Side-chain changes in a minibinder against a protein-tyrosine phosphatase

The starting design is an 88-residue minibinder, a long loop followed by two helices, and modelling finds no reliable place for it on its target, a protein-tyrosine phosphatase from Gammaproteobacteria. All structures and binding effects described here are computed, and none has been measured. Each variant is compared with the parent, the best design up to that point.

Target: MIKVLFVCLGNICRSPTAHAVLRSKVRDMGLQHAIQVDSAGTGSWHIGSPPDERSIQIAEKNGYDMSGIYARQICASDFEEFNYILAMDKENLLNIQKVKGYSESINLDYFLKFNSTSNTLDVPDPYYGKVDGFSNVLELIEETSDELLDHLKTKITSVG

Starting binder: QPKFRKGGGKNPYDRPQSEEEFYEFLDMLLFKLSRLRAEMAKVRAEIKEASKSKSKGAKKKVAELEEDLELLKIGERQVLRWLAELLQ

Backbone model:
């Protein structure tokens, strides 16, 4: 069982979108029993909230169901549970390193490190953006999730 | 360590547990509101400028800008709702 955690600031736009996209791709490949996906935020102030209405609208238009995803804050037990902790941007990565229980042995990296064609490691925060900002973030997440899934498949010792 | 604060599973701004947390939430919401309103002002100005022309290209531009404005308004409405709940 491989467990992947996506982390952004509020867990309402970027990390829930990555959560829903990878979850959908894992399910489409029949790998839901080998790969589990979750998401969290570095901030606490959206805890219990569903994803941003605009993120839901764009994701659903593209076939991704965001139901059952609610904001939560990253915590010490996440470092013991998750094999991959993937930050959406540099500030997310730095803030994860400040969480109690973090150590350099933890597999923490940028989500976009898995995108072979990206020239940046930061997924833009679409919160203050326009229509193209939400669409571009989703496309970036889709591309990166395909490459991430290919990587995760090489780490599964058996399927089934 | 609980991943959810006491006092509100459905309202993330229900009762911060300290004065420090209250001002932290307030500052974040005011920053979001200021940024959203600045972007909305820019888009409204672009709509006004583009609307001076009646060409097909200008009408398409205005329609795209109006979609942008609608998304920003959704964001603004949510921040205002959170502020109202925090301050009551």
């Amino acid at each position: 069982m491989i467990k992947v955690l996506f982390v952004c600031l509020g867990n309402i736009c970027r990390s829930p979108t990555a959560h829903a996209v990878l979850r959908s791709k894992v399910r489409d490949m029949g790998l839901q029993h080998a790969i589990q996906v979750d998401s969290a935020g570095t901030g606490s102030w959206h805890i219990g909230s569903p994803p941003d209405e605009r993120s839901i609208q764009i994701a659903e238009k593209n076939g991704y169901d965001m139901s059952g995803i609610y904001a939560r804050q990253i915590c010490a037990s996440d470092f013991e549970e998750f094999n991959y902790i993937l930050a959406m941007d540099k500030e997310n990565l730095l803030n994860i390193q400040k969480v109690k229980g973090y150590s350099e042995s933890i597999n923490l990296d940028y989500f976009l490190k898995f995108n072979s064609t990206s020239n940046t490691l930061d997924v833009p925060d679409p919160y203050y953006g326009k229509v193209d900002g939400f669409s571009n973030v989703l496309e970036l997440i889709e591309e990166t999730s395909d490459e991430l899934l290919d990587h995760l498949k090489t780490k599964i010792t058996s399927v089934g | 360590q609980p991943k959810f604060r006491k006092g509100g599973g459905k309202n993330p701004y229900d009762r911060p547990q300290s004065e420090e947390e209250f001002y932290e939430f307030l500052d974040m919401l005011l920053f979001k509101l200021s940024r959203l309103r600045a972007e909305m002002a820019k888009v409204r100005a672009e709509i006004k400028e583009a609307s001076k022309s009646k060409s097909k290209g200008a009408k398409k531009k205005v329609a795209e800008l109006e979609e942008d404005l609608e998304l920003l308004k959704i964001g603004e409405r949510q921040v205002l709702r959170w502020l109202a709940e925090l301050l009551q």

1. Leu36→Phe is predicted to enhance affinity. The binder now adopts a defined position, with the new ring on its first helix resting against the target's Arg54, Tyr127 and Tyr128. A broad aromatic face probably suits these flat side chains better than leucine does. This variant becomes the parent.

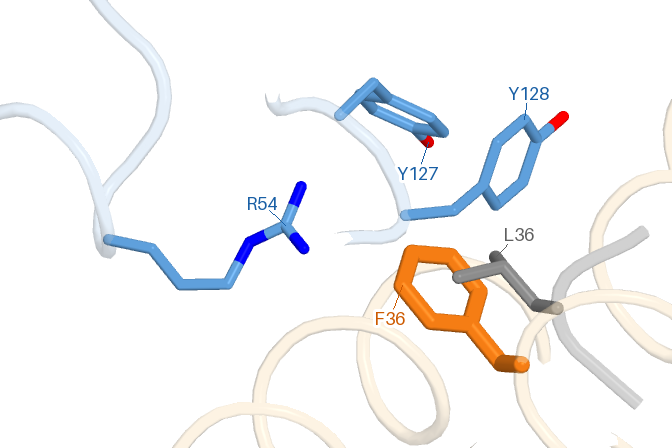
Leu36→Phe beside target Arg54, Tyr127 and Tyr128, with the old side chain gray, the new one orange and target residues blue. The close-ups each come from a single predicted structure, whose polar contacts are dashed; the text follows the consensus of the predictions, so the two can differ.

2. For the Glu21→Gln + Glu39→Ser + Met40→Gln variant, computed affinity declines. Binder positions 21 and 40 make no lasting contact before or after, while position 39 loses its light touch on target Tyr128. The binder's Lys32 also leaves target Tyr127, which may account for the decline.

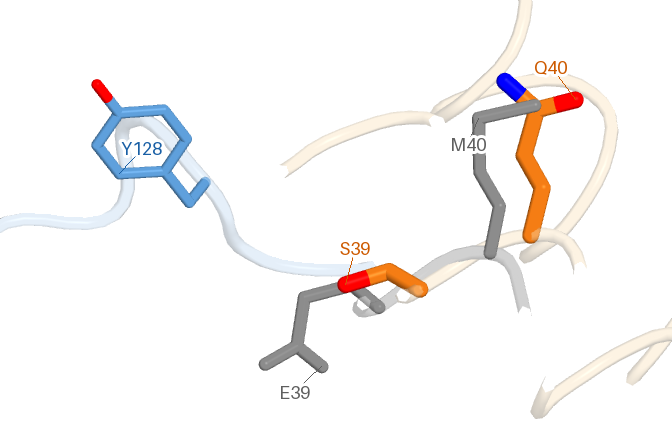
Glu39→Ser and Met40→Gln, with target Tyr128.

3. In the Asp68→Trp variant, the binder's modelled hold is much weaker. Asp68, on the second helix, lies against target Lys130 and hydrogen-bonds to the backbone of Val131. Tryptophan is far bulkier and cannot accept that bond as a carboxylate does, which may be why no dependable complex emerges.

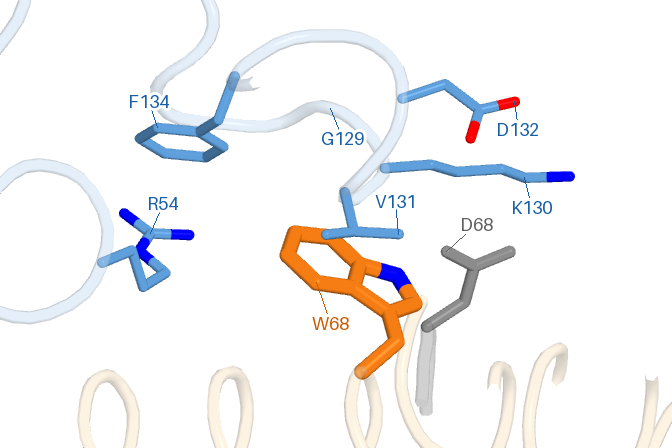
Asp68→Trp, with target Arg54, Lys130, Val131 and their neighbours.

4. Phe4→Tyr + Phe31→Leu + Glu39→Lys seems, in the model, to diminish affinity sharply, leaving the binder's placement uncertain. In the parent, Phe4 only grazes target Ile47 and Tyr70, and the other two residues graze Tyr128. Such light contacts do not explain so large a loss.

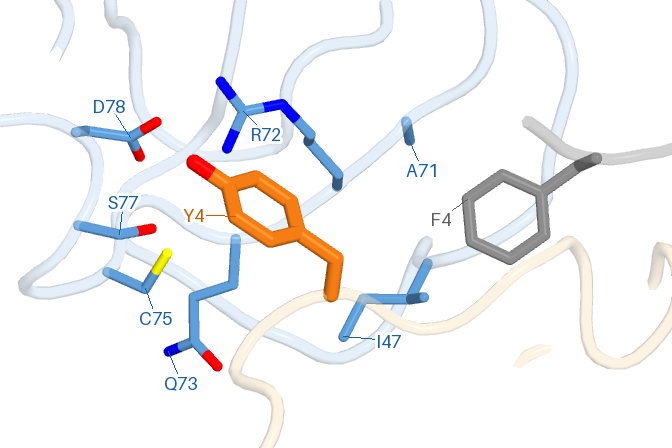
Phe4→Tyr laid onto the parent's pose, with target residues including Ile47, Arg72 and Asp78.

5. For the Glu39→Ala + Leu71→Ala + Leu72→Ile variant, predicted affinity falls, and no clear binding mode remains. The parent's Leu71 nestles among target Arg54, Lys130, Val131 and Phe134, with Leu72 also against Lys130. Alanine plausibly leaves that space underfilled, although the other changes may contribute.

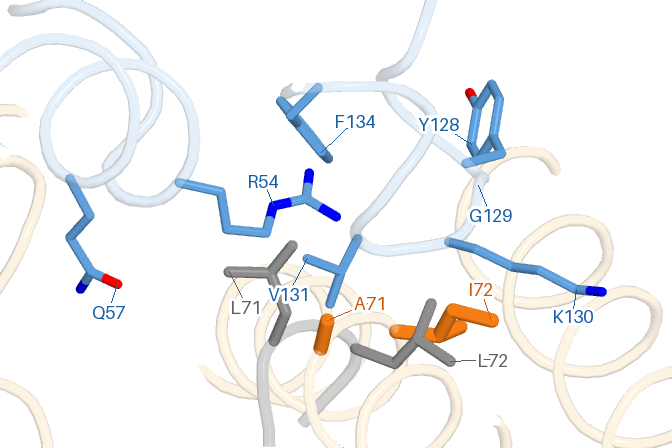
Leu71→Ala and Leu72→Ile, with target residues including Arg54, Lys130, Val131 and Phe134.

6. In the Leu29→Tyr + Glu64→Lys + Trp82→Met variant, the computed hold is stronger. Tyr29 now brushes target Trp45, Met82 keeps tryptophan's contact with His46, and the charge reversal at previously unengaged position 64 creates a salt bridge to Asp132. The binder shifts: its Pro12 leaves Trp45 and His46, its Lys32 hydrogen-bonds to Tyr127, and its Gln78 to Asp52 and the Glu53 backbone. No one change can be credited, and all three pass into the new parent.

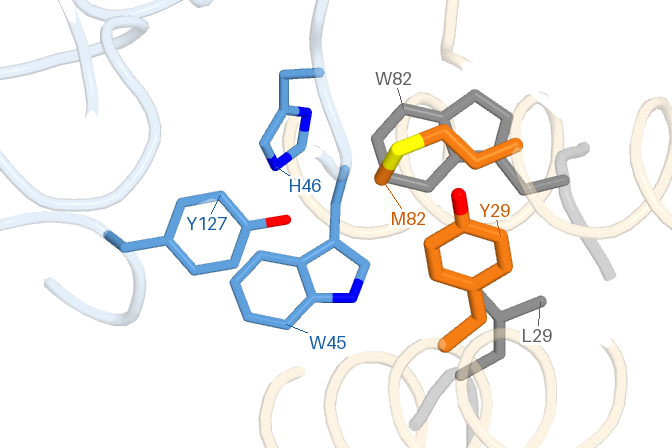
Trp82→Met and Leu29→Tyr, with target Trp45, His46 and Tyr127.

7. Arg35→His + Val43→Tyr + Met82→Val is expected to diminish affinity greatly, and the binder has no settled position. Arg35 and Met82 lie on target Tyr128 and His46 respectively, and shorter replacements may not reach. Tyrosine also adds bulk where Val43 just skims target Lys130.

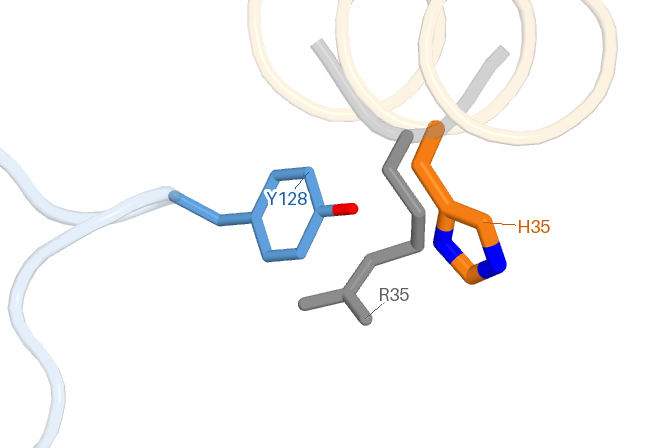
Arg35→His laid onto the parent's pose, with target Tyr128.

8. For the Phe36→Tyr + Asp68→Glu + Leu71→Phe variant, modelled affinity drops steeply, with no trustworthy complex. Each change looks conservative, but each enlarges a residue already fitted against the target: Phe36 at the tyrosine pair, Asp68 at the Val131 backbone and Leu71 beside Phe134. Crowding is a possible cause.

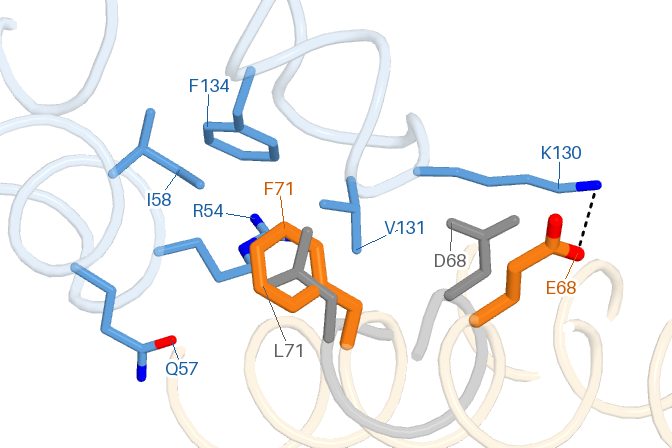
Leu71→Phe and Asp68→Glu, with target residues including Arg54, Lys130, Val131 and Phe134.

9. In the Tyr13→Asp + Asp68→Pro + Gly75→Asn variant, the predicted hold is far weaker and the placement unresolved. The binder gives up a loop ring that rests on target His46 and Ser49, and gains bulk where Gly75 grazes Arg54. Proline removes the carboxylate that bonds to Val131 and may also distort the second helix.

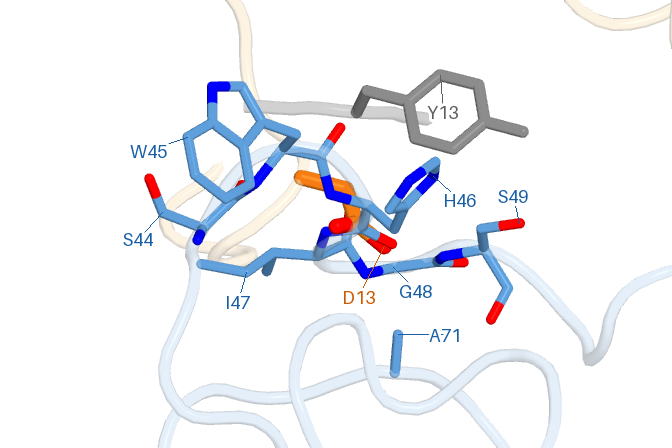
Tyr13→Asp laid onto the parent's pose, with target residues including His46 and Ser49.

10. Phe25→Tyr + Phe36→Val + Val43→Ala is predicted to reduce affinity substantially. Tyr25 keeps the contact with target Trp45 and adds hydrogen bonds to Ser44, and the binder's backbone gains bonds to Arg54 and Tyr127. However, Val36 merely skims Tyr128, the binder's Lys32 leaves Tyr127, and its residues 43 and 71 leave Lys130. The new bonds apparently cannot offset the lost packing.

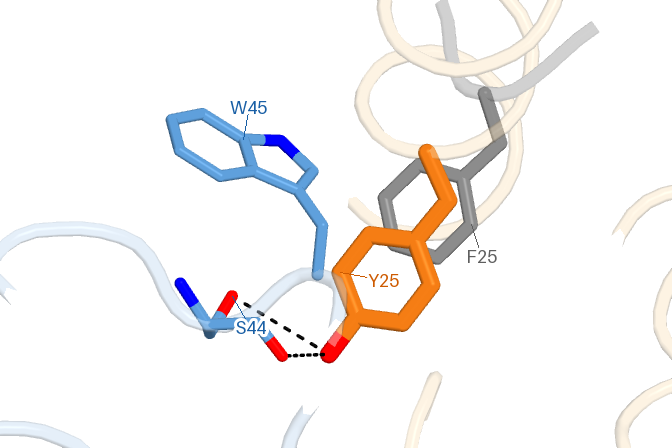
Phe25→Tyr, with target Ser44 and Trp45.

11. For the Tyr13→Phe + Glu39→Ala + Glu67→Asp variant, computed affinity decreases. Without the hydroxyl, ring 13 only brushes target Ile47 instead of resting on His46 and Ser49. Ala39 loses touch with Tyr128, while Asp67 still grazes Val131. The lost loop packing is the likeliest cause.

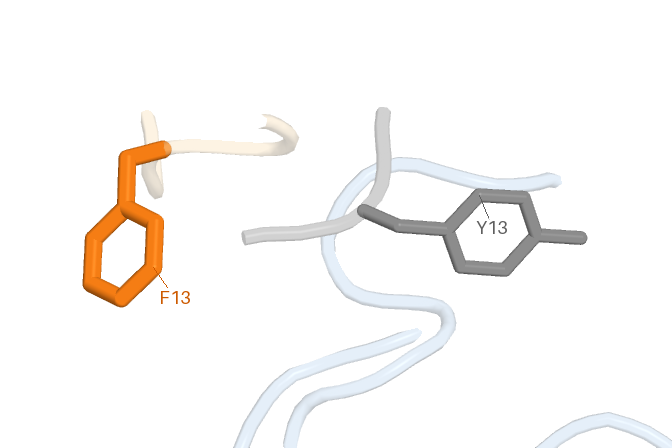
Tyr13→Phe, with the parent laid onto the variant's pose and no target residue near enough to draw.

12. In the Lys32→Tyr + Arg35→Glu + Leu71→Phe variant, the modelled hold is markedly weaker. Tyr32 stays on target Tyr128 but loses Tyr127, Glu35 makes no lasting contact, and Phe71 trades Lys130 for Ile58. As the binder shifts, its Glu39 pairs with Lys130, and its Arg77 replaces Arg81 in bridging to target Glu53. These salt bridges do not appear to compensate for the looser grip on the tyrosines.

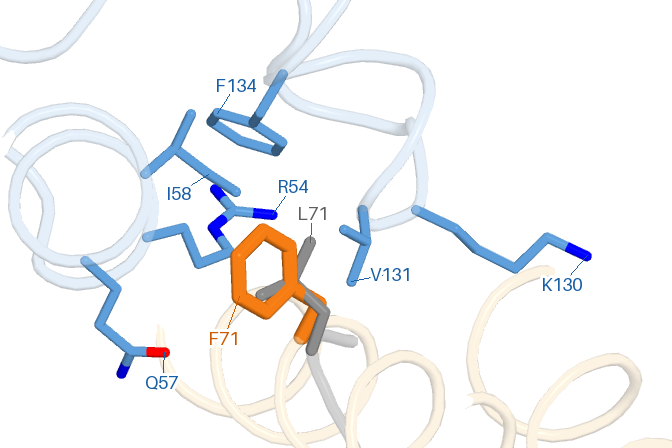
Leu71→Phe, with target residues including Arg54, Ile58, Val131 and Phe134.

13. Phe36→Ile + Lys64→Asn + Gln78→Lys seems to diminish computed affinity severely, leaving no reliable pose. It removes the ring against the target's tyrosines, the charge that pairs with Asp132, and the amide that bonds to Asp52 and Glu53. Lysine might suit those last two acids, but any benefit is hidden here.

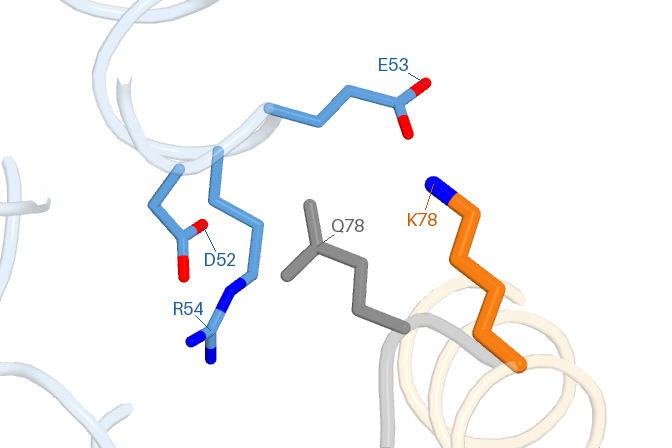
Gln78→Lys laid onto the parent's pose, with target Asp52, Glu53 and Arg54.

14. For the Phe36→Gln + Gln78→Glu + Arg81→Ala variant, predicted affinity declines sharply, and the binder again lacks a defined position. Besides losing ring 36, it loses Arg81's salt bridge to target Glu53 and brings a negative charge toward Asp52 and Glu53, where repulsion is likely.

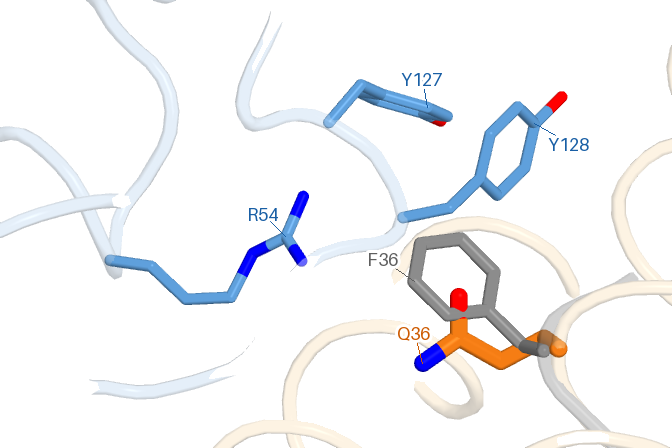
Phe36→Gln laid onto the parent's pose, with target Arg54, Tyr127 and Tyr128.

15. In the Asp14→Ala + Glu39→Ser + Gly75→Ser variant, the predicted hold is much stronger. Position 14 moves from target Ile47 onto Trp45, while light touches at 39 and 75 become hydrogen bonds to the Tyr128 backbone and Arg54. The binder shifts, with its Glu21 bonding to Ser44, Lys32 bonding to His46 and Phe31 settling on Tyr128. Its Phe36 and Leu71 leave Arg54, and Leu71 also leaves Lys130. Ser39 makes no such bond in variant 2, so its value probably depends on the surrounding changes. All three are kept.

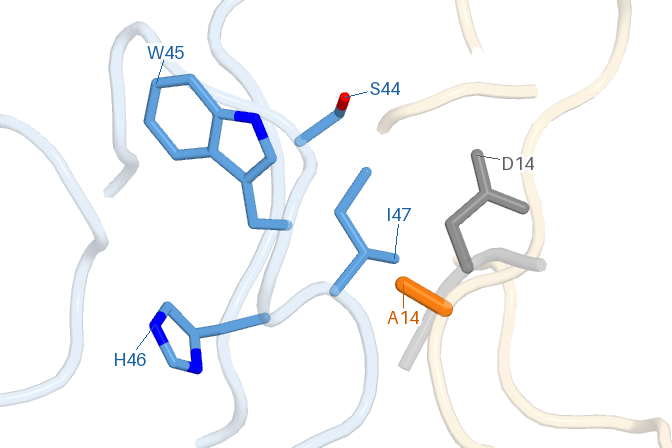
Asp14→Ala, with target Ser44, Trp45, His46 and Ile47.

Variant 15 is the best design overall, with a confidently modelled interface and a large predicted gain over the start. It combines the changes of variants 1, 6 and 15.

Final binder: QPKFRKGGGKNPYARPQSEEEFYEFLDMYLFKLSRFRASMAKVRAEIKEASKSKSKGAKKKVAKLEEDLELLKISERQVLRMLAELLQ

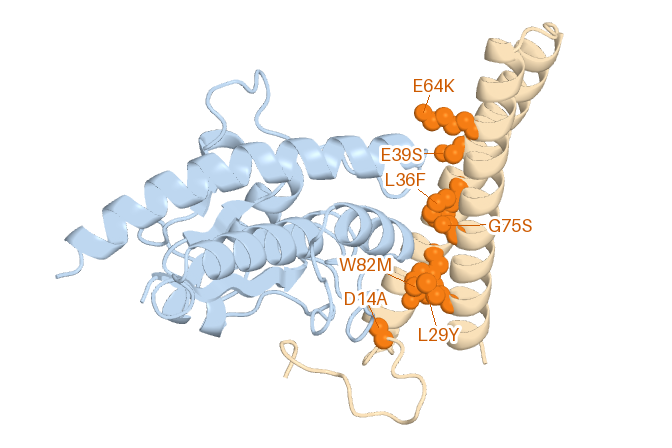
The final complex, with the target pale blue, the binder pale orange and side chains that differ from the start as orange spheres.

The predictions favor a binder that covers the target's exposed aromatic residues. Phe36 and the long side chain of Lys32 lie against Tyr127 and Tyr128, supported on Tyr128 by Phe31 and Arg35. Binder Ala14, Phe25, Met28 and Tyr29 offer nonpolar surface to Trp45, and Met82 does so to His46.

Around this packing, the models favor short polar side chains: Ser39 and Asp68 for the target backbone at Tyr128 and Val131, and Ser75 for Arg54. Complementary charges complete the interface, with binder Lys64 against Asp132, Glu46 against Lys130, and Lys3 against target Asp78 and Glu81, despite nearby Arg72.

The clearest thing to avoid is bulk in place of Asp68. Replacing Phe36 or Leu71, shortening Arg35, and placing an acid near target Asp52 and Glu53 also look unfavorable, though that evidence comes from combined changes.